# Antibody variants against a Microvirga LprI-like protein

The target was the lysozyme inhibitor LprI-like N-terminal domain-containing protein from Microvirga.

Target sequence: MKGNSFCFAILALALAAGWQPARAASFDCAKAETPDEKAVCADRALNDQDVEMSVLYTQLKPLLGMGARGDMEDAQVAWLKRRESCGGDRACLGRVYEERVLQLRGGFEALAKRGPF

Starting antibody Fv, numbered sequentially along each chain: VH: EVQLQESGPSLVKPSQTLSLTCSVTGDSSIYRYWSWIRKFPGNKLEYMGYIYFDGSTNYHPSLKSRISITRDTSKNQYYLQLNSVTTEDTATYYCASRSGDVWGAGTTVTVSS VL: DIVLTQSPATLSVTPGDSVSLSCRASQSIGRTLHWYQQKSHESPRLLIKYASTLMSGIPSRFSGSGSGTDFTLSINSVETEDFGMYFCQQSIDDPLTFGGGTKLEIK

A model of the two together, with the target as the first chain:
């Protein structure tokens, strides 16, 4: 067991530890397969937007009646396809996440203005 | 129970603007996507576009230069405006939710001199 | 635009027959295909969501299948109230689009 192997092992562990991105909340990064998913997992800003989008979406849904929930779910499915069509283009991904996050934040702001249910 | 009701003129002259109102009752329109869909003579359906409660819209590309969908959330009303109509815009116009779970009764609009 | 092609254009049957209506998409749409019924002088009624999910209140003689580009609406033992127009609609890509329709009529 040579010192070269020991130094390489320490360097590999440091790279692995520094290389693991935060897990995206909407999907498992260990299972990312498409270029858009890989880009989200590799880019901290996109990962943060995915986490924000996912938290807003999952918290808003149970506050909605069945019809509004259905509309929101259909919109989310279509939005995921739009994200996929960005491929690995980080500028495209940033724009589609920003748009969706704004739509979902607007939903919570509308709830706050109506007051208690 | 959610109810949708379309209202507006049944006859419009060519080159004029068609204006329709969708009134929503029985449930909150918050977080809904409301759509305008029309059925031509011959039973062909066209998805004209939809609006989210924040005012953002999506339009069929063939209509983009002539269509406007707007809303007044305080009245729970959603509006269709179609400019420069021709006889080919003669159709039954529906408002509906984007998910398709609720539809208005429809209103028939004839474009004729 | 995603084009949905329905076939046949017209299907003439006797009550009690079992039938299948076809919808084909111009590109893969996964399972984001929905089926509507429209009877004369009525609004469209949503039957099936996401290829195979039967909506509440729709009779169990209706079923849907398919994914990708090829989709089928099946009616087991057609009843007299089933005659009318049937449309498929996709919701994955804007503009949202309908198929051209299949008319189910009495023989």
């Amino acid at each position: 067991m040579k010192g070269n192997s020991f130094c390489f092992a320490i360097l590999a562990l440091a790279l692995a530890a520094g290389w693991q991105p935060a897990r995206a909340a909407s999907f498992d990064c260990a299972k990312a397969e498409t270029p858009d998913e890989k880009a989200v997992c590799a880019d901290r800003a996109l990962n943060d937007q995915d986490v924000e989008m996912s938290v807003l979406y999952t918290q808003l849904k149970p506050l909605l009646g069945m019809g509004a929930r259905g509309d929101m779910e259909d919109a989310q499915v279509a939005w995921l396809k739009r994200r996929e069509s960005c491929g690995g283009d980080r500028a495209c991904l940033g724009r589609v996440y920003e748009e969706r996050v704004l739509q979902l934040r607007g939903g919570f702001e509308a709830l706050a203005k109506r007051g208690p249910f | 129970e959610v109810q949708l009701q379309e209202s507006g003129p049944s006859l419009v002259k060519p080159s004029q603007t068609l204006s329709l109102t969708c009134s929503v009752t029985g449930d909150s329109s918050i977080y809904r996507y409301w759509s305008w869909i029309r059925k031509f003579p011959g039973n062909k359906l066209e998805y004209m576009g939809y609006i989210y409660f924040d005012g953002s819209t999506n339009y069929h590309p063939s209509l983009k230069s002539r269509i406007s969908i707007t809303r007044d959330t305080s009245k729970n009303q959603y509006y269709l405006q179609l400019n420069s109509v021709t006889t080919e815009d003669t159709a039954t116009y529906y408002c509906a939710s984007r998910s398709g779970d609720v539809w208005g009764a429809g209103t028939t609009v004839t474009v004729s001199s | 635009d995603i084009v949905l092609t329905q076939s046949p254009a017209t299907l003439s049957v006797t009550p009690g027959d079992s039938v299948s209506l076809s919808c084909r998409a111009s590109q893969s749409i996964g399972r984001t295909l929905h089926w509507y019924q429209q009877k004369s002088h009525e609004s469209p009624r949503l039957l099936i969501k996401y290829a195979s999910t039967l909506m509440s209140g729709i009779p169990s003689r209706f079923s849907g299948s398919g994914s990708g580009t090829d989709f089928t609406l099946s009616i087991n033992s057609v009843e007299t109230e089933d005659f009318g127009m049937y449309f498929c609609q996709q919701s994955i890509d804007d503009p949202l689009t309908f198929g051209g329709g299949t008319k189910l009529e009495i023989k």

All structures and outcomes below were computed, and none was measured in an assay.

1. Heavy Y31->I/Y33->H, both in CDR-H1, was predicted to impair binding severely relative to the starting design, the first reference. Heavy Y31 had lain against target L64, G107, A110 and L111, while heavy Y33 had touched target D71 and A75 and hydrogen-bonded to R100. The variant could not be placed reliably, perhaps because smaller side chains left these surfaces uncovered.

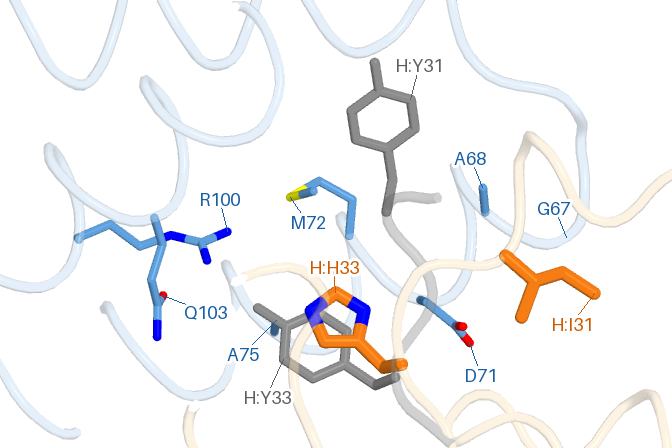
Heavy Y31->I/Y33->H on the reference pose near target D71, M72 and R100, with old side chains gray, new ones orange and target residues blue. Only one of the repeated predictions is pictured each time, with dashes for its possible hydrogen bonds; the description keeps to bonds found in a majority of the models.

2. With heavy R32->Q/S99->F, in CDR-H1 and CDR-H3, the modelled interaction got much weaker, and the binding mode became uncertain. Both original residues had held target D71, arginine by a salt bridge and serine by hydrogen bonds. Glutamine lacks the charge and phenylalanine the hydroxyl, so the carboxylate probably lost partners on both loops.

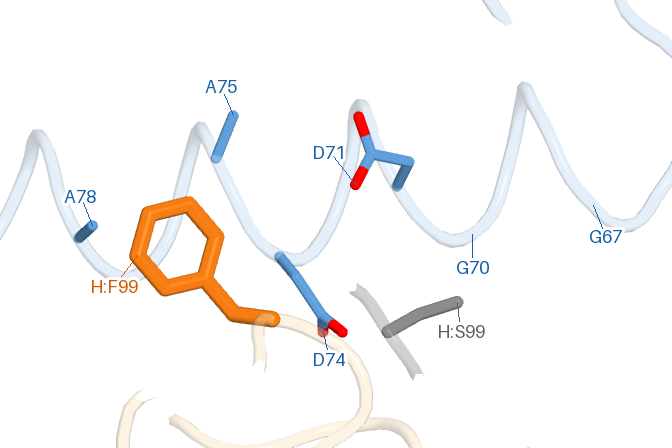
Heavy S99->F beside target G70, D71 and D74.

3. Heavy Y33->F with light T32->V/D93->E was predicted to improve binding. Heavy F33 gave up the hydrogen bond to target R100, kept its backbone bond to D71 and added contact with M72. Light V32, in CDR-L1, settled against target V77, which threonine had only grazed, and light E93, in CDR-L3, just reached target K81. Heavy Y31 lost contact with target G107, and light I92 with V77. Better nonpolar matching may explain the gain, though no mutation was isolated. This variant became the reference.

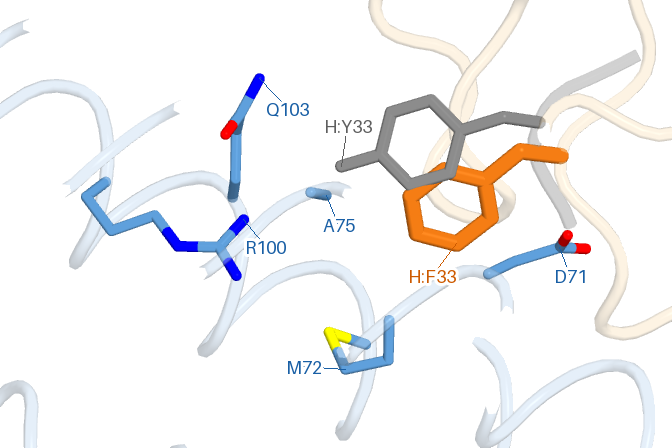
Heavy Y33->F among target D71, M72, A75 and R100.

4. Heavy Y52->N with light S91->R was computed to be highly unfavorable and gave no dependable complex. Heavy Y52, in CDR-H2, had rested on target M72 and Q103 and hydrogen-bonded to the Q103 backbone, a reach asparagine probably could not match. Light S91, in CDR-L3, had only skimmed target A78, where a bulky arginine may have fitted poorly.

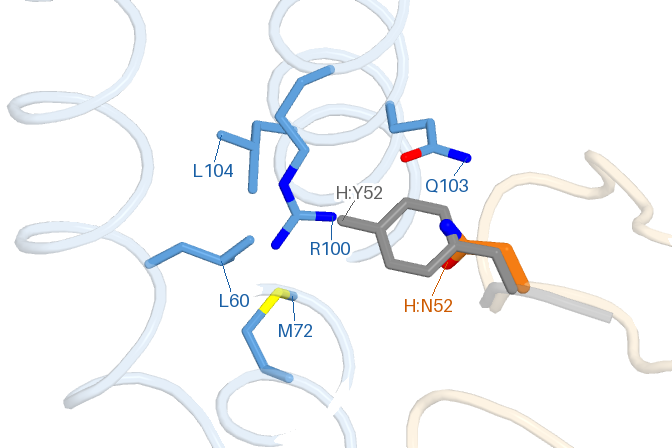
Heavy Y52->N on the reference pose near target M72 and Q103.

5. The CDR-H2 pair heavy F53->V/D54->T was predicted to be very harmful, leaving the antibody's position unresolved. The ring of heavy F53 had covered target M72, G107 and A110, whereas heavy D54 had scarcely met target Q103. Glycine and alanine leave a helix face open to a flat ring, and valine probably covered less of it.

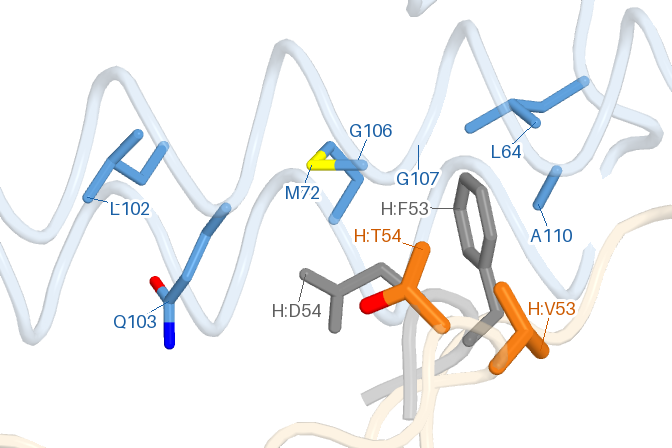
Heavy F53->V/D54->T on the reference pose near target Q103, G107 and A110.

6. Heavy Y31->E/S99->R weakened the modelled interaction greatly, and no trustworthy arrangement emerged. Glutamate put a charge where tyrosine had met target L64, L111 and R114, a largely nonpolar patch. Arginine might seem a natural partner for target D71, but may have been too long to replace serine's close hydrogen bonding.

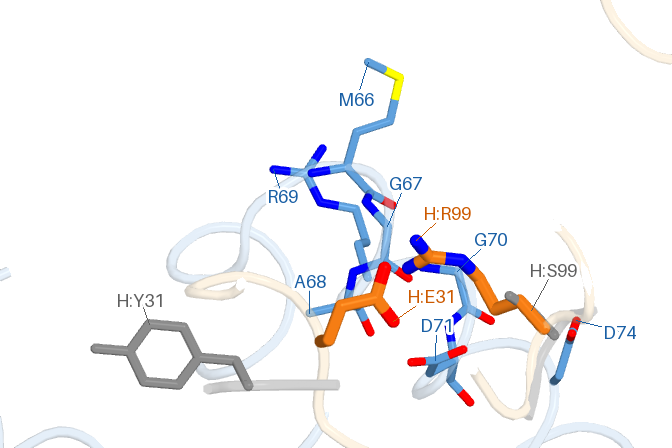
Heavy Y31->E/S99->R on the reference pose near target G67, D71 and D74.

7. Heavy I30->L with light Y50->F was predicted to impair binding sharply. Heavy L30, in CDR-H1, kept the contact with target R114 and added A110. Light F50, in CDR-L2, lost tyrosine's hydrogen bond to target D74 and only brushed D74 and V77. The contacts pointed to the missing hydroxyl, although its effect was not isolated.

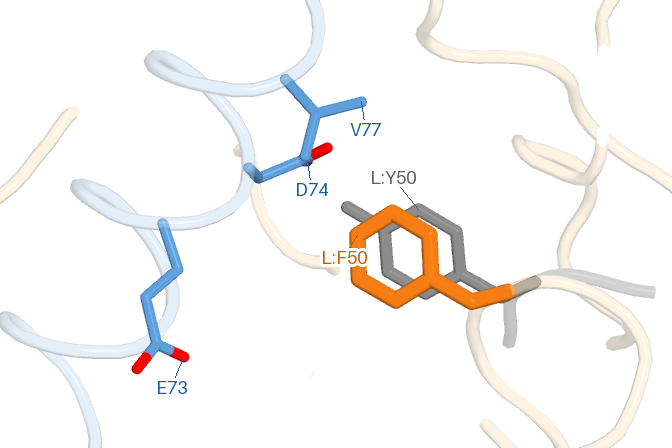
Light Y50->F beside target E73, D74 and V77.

8. For heavy F33->R/D54->L, the computed outcome was strongly unfavorable, with no credible placement. Heavy F33 had fitted against target D71, M72 and A75. Arginine replaced that ring with a flexible cation, possibly too near target R100, while leucine removed a charge from the rim by target Q103.

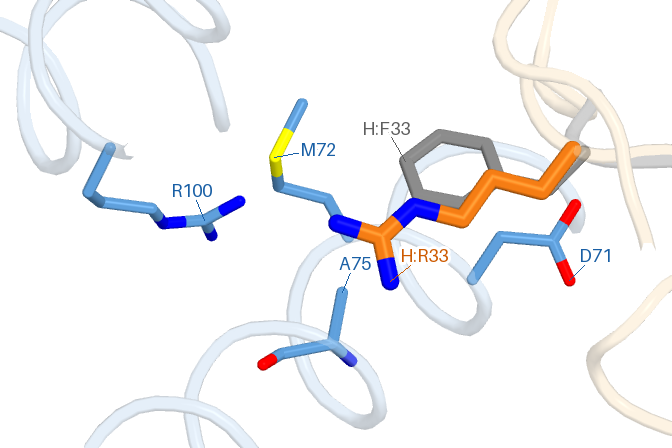
Heavy F33->R on the reference pose near target D71, M72 and R100.

9. Heavy F33->K with light E93->Q was predicted to be very harmful, and the complex was poorly defined. Lysine probably suited the nonpolar surface of target M72 and A75 badly, despite the neighboring D71. Glutamine also removed any attraction between light position 93 and target K81.

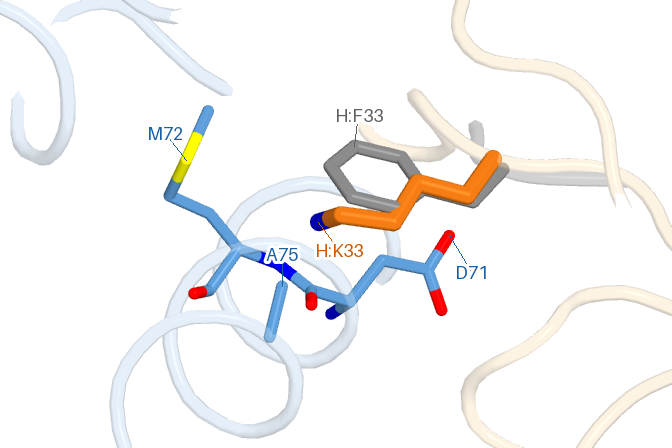
Heavy F33->K on the reference pose near target D71, M72 and A75.

10. The modelled interaction became far weaker with heavy S56->N and light Y50->F. The antibody bound differently in the model: heavy position 56, in CDR-H2, moved from the edge of target Q103 to M66, and light position 50 left target D74 and V77 for A75. Losing the hydrogen bond to D74 may have helped unseat it.

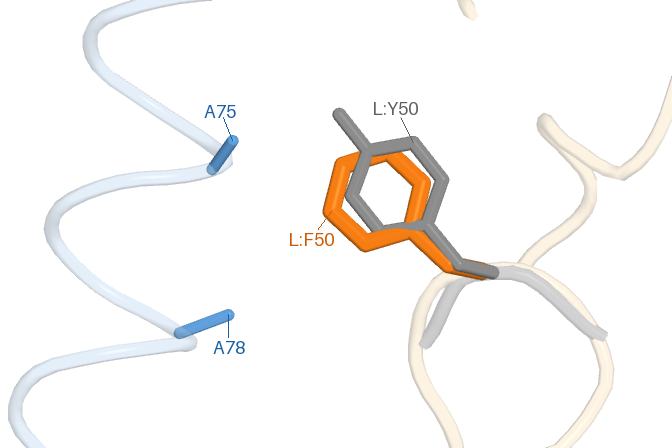
Light Y50->F near target A75 and A78, with the old binder laid onto the new pose.

11. Heavy F33->I/S97->E was computed to be highly unfavorable and could not be positioned with confidence. Isoleucine kept position 33 nonpolar but lacked the flat ring that had met target M72 and A75. Heavy S97, in CDR-H3, had lain at the fringe of target D71, so glutamate there risked charge repulsion.

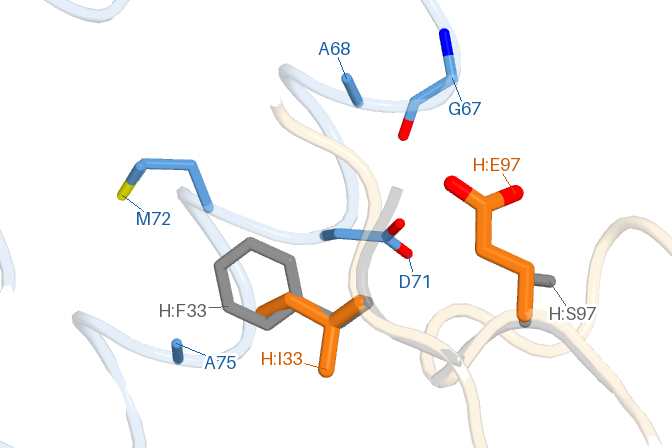
Heavy F33->I/S97->E on the reference pose near target D71, M72 and A75.

12. Heavy F33->K with light V32->Y/Y50->K was predicted to impair binding greatly, and the binding geometry remained unclear. The mutations replaced the ring on target M72 and A75, enlarged the side chain on V77 and removed the hydroxyl bonded to D74. Any attraction of the lysines to the target's aspartates apparently failed to compensate.

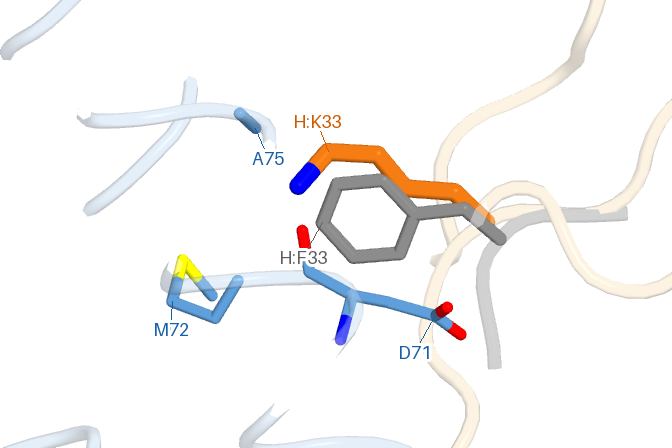
Heavy F33->K on the reference pose beside target D71, M72 and A75.

13. Heavy F53->V/R98->Y made the modelled interaction much weaker, with no reliable fit. Valine again removed the ring over target G107 and A110. Heavy R98, in CDR-H3, had only lightly touched target D71, D74, A75 and A78, but tyrosine withdrew a positive charge from this acidic stretch. Either mutation could have contributed.

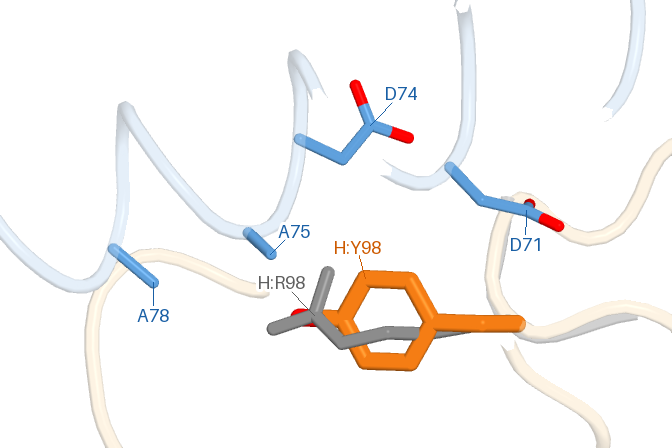
Heavy R98->Y on the reference pose near target D71, D74, A75 and A78.

14. Heavy F33->W with light Y50->M was predicted to be severely harmful and yielded no convincing complex. Tryptophan preserved aromatic character but may have been too large for the space by target D71, M72 and A75. Methionine could not reproduce tyrosine's hydrogen bond to target D74.

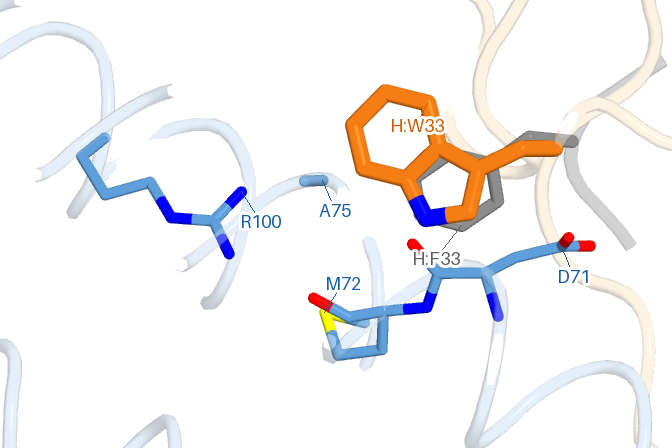
Heavy F33->W on the reference pose near target M72, A75 and R100.

15. Heavy F33->Y/D54->N with light Y50->W was computed to be unfavorable. Heavy Y33 regained the hydrogen bond to target R100 but lost M72, and heavy N54 stayed marginal to target Q103. Light W50 lay against target D74 and V77 without a hydrogen bond, while heavy R98 gained one to the D74 backbone. The retained aromatic contacts may have limited the damage.

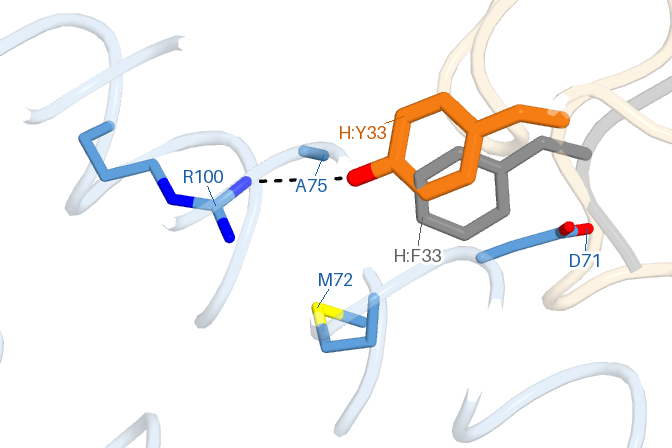
Heavy F33->Y among target D71, M72, A75 and R100.

16. Heavy S56->T/R98->K was predicted to improve binding greatly. Heavy T56 made no lasting target contact, and heavy K98 stayed positive but only grazed target D71. Elsewhere, heavy I30 gained target L111 and heavy Y31 gained L60 and M72, while heavy F33 lost M72. The mutated residues' own contacts did not explain the gain, which may have come from CDR-H1 seating more deeply. This variant became the reference.

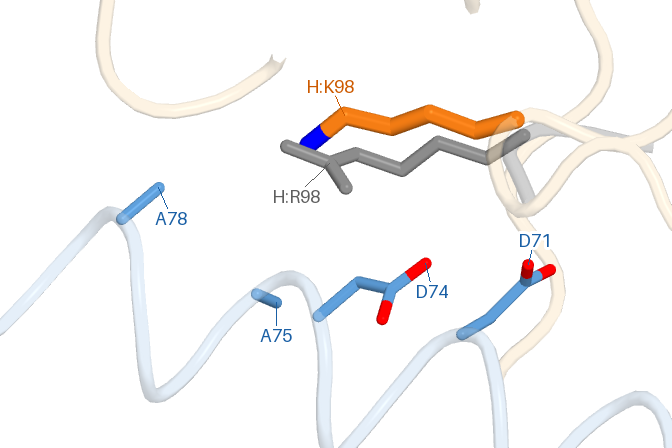
Heavy R98->K near target D71, D74, A75 and A78.

17. With heavy Y31->N/F33->Y/K98->R, the modelled interaction weakened markedly and the antibody shifted. Heavy Y31 had nestled among target L60, L64, M72, L104, G107 and L111, hydrogen-bonding to the L104 and G107 backbone; asparagine touched only L64 and G107. Heavy Y33 bonded to target Q103 and heavy R98 touched D74, but heavy Y52 lost its bond to the Q103 backbone and heavy F53 left G106. Emptying the nonpolar pocket was a plausible contributor.

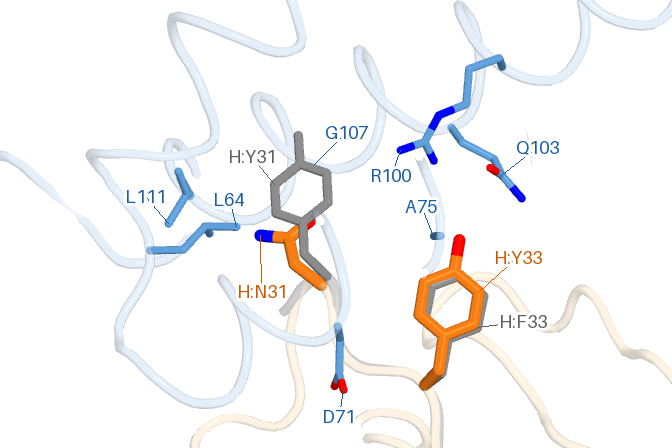
Heavy Y31->N/F33->Y near target L64, D71, Q103 and G107.

18. Heavy I30->T/R32->K with light E93->D was predicted to be very harmful, leaving the placement in doubt. Threonine offered less nonpolar surface to target A110, L111 and R114. Lysine kept the charge but lacked the guanidinium group with which heavy R32 could both pair with target D71 and bond to the G67 backbone. Aspartate shortened the reach toward target K81.

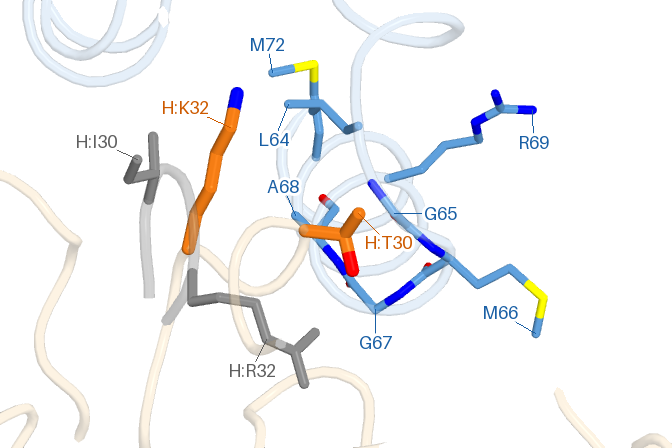
Heavy I30->T/R32->K on the reference pose near target L64, G67 and A68.

The best design was variant 16, carrying heavy Y33->F/S56->T/R98->K and light T32->V/D93->E. Its interface was modelled with confidence, and it was predicted to bind far better than the start.

Final sequence: VH: EVQLQESGPSLVKPSQTLSLTCSVTGDSSIYRFWSWIRKFPGNKLEYMGYIYFDGTTNYHPSLKSRISITRDTSKNQYYLQLNSVTTEDTATYYCASKSGDVWGAGTTVTVSS VL: DIVLTQSPATLSVTPGDSVSLSCRASQSIGRVLHWYQQKSHESPRLLIKYASTLMSGIPSRFSGSGSGTDFTLSINSVETEDFGMYFCQQSIEDPLTFGGGTKLEIK

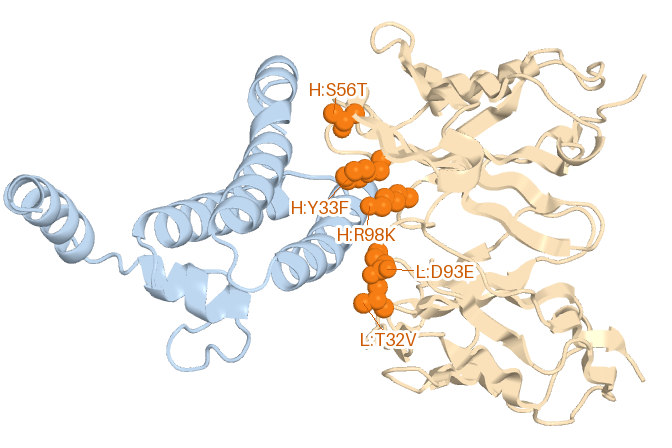
The final complex, with the target pale blue, the binder pale orange and side chains that differ from the start as orange spheres.

Because mutations always came in groups, preferences at single positions remained inferences. On the target's nonpolar surface, the predictions favored tyrosine at heavy 31 in the pocket lined by L60, L64, M72 and L111, with isoleucine at heavy 30 alongside. They also favored phenylalanine at heavy 33 against target D71 and A75, tyrosine at heavy 52 on Q103, phenylalanine at heavy 53 over G106 and G107, and valine at light 32 on V77.

Around the target's aspartates, the predictions favored arginine at heavy 32 and serine at heavy 99 for D71, with lysine at heavy 98 nearby, and tyrosine at light 50 for D74, which also paired with the unvaried light K49. They disfavored variants that shrank the heavy-chain aromatics, put a charge at heavy 31 or 33, enlarged heavy 99 or removed the hydroxyl at light 50.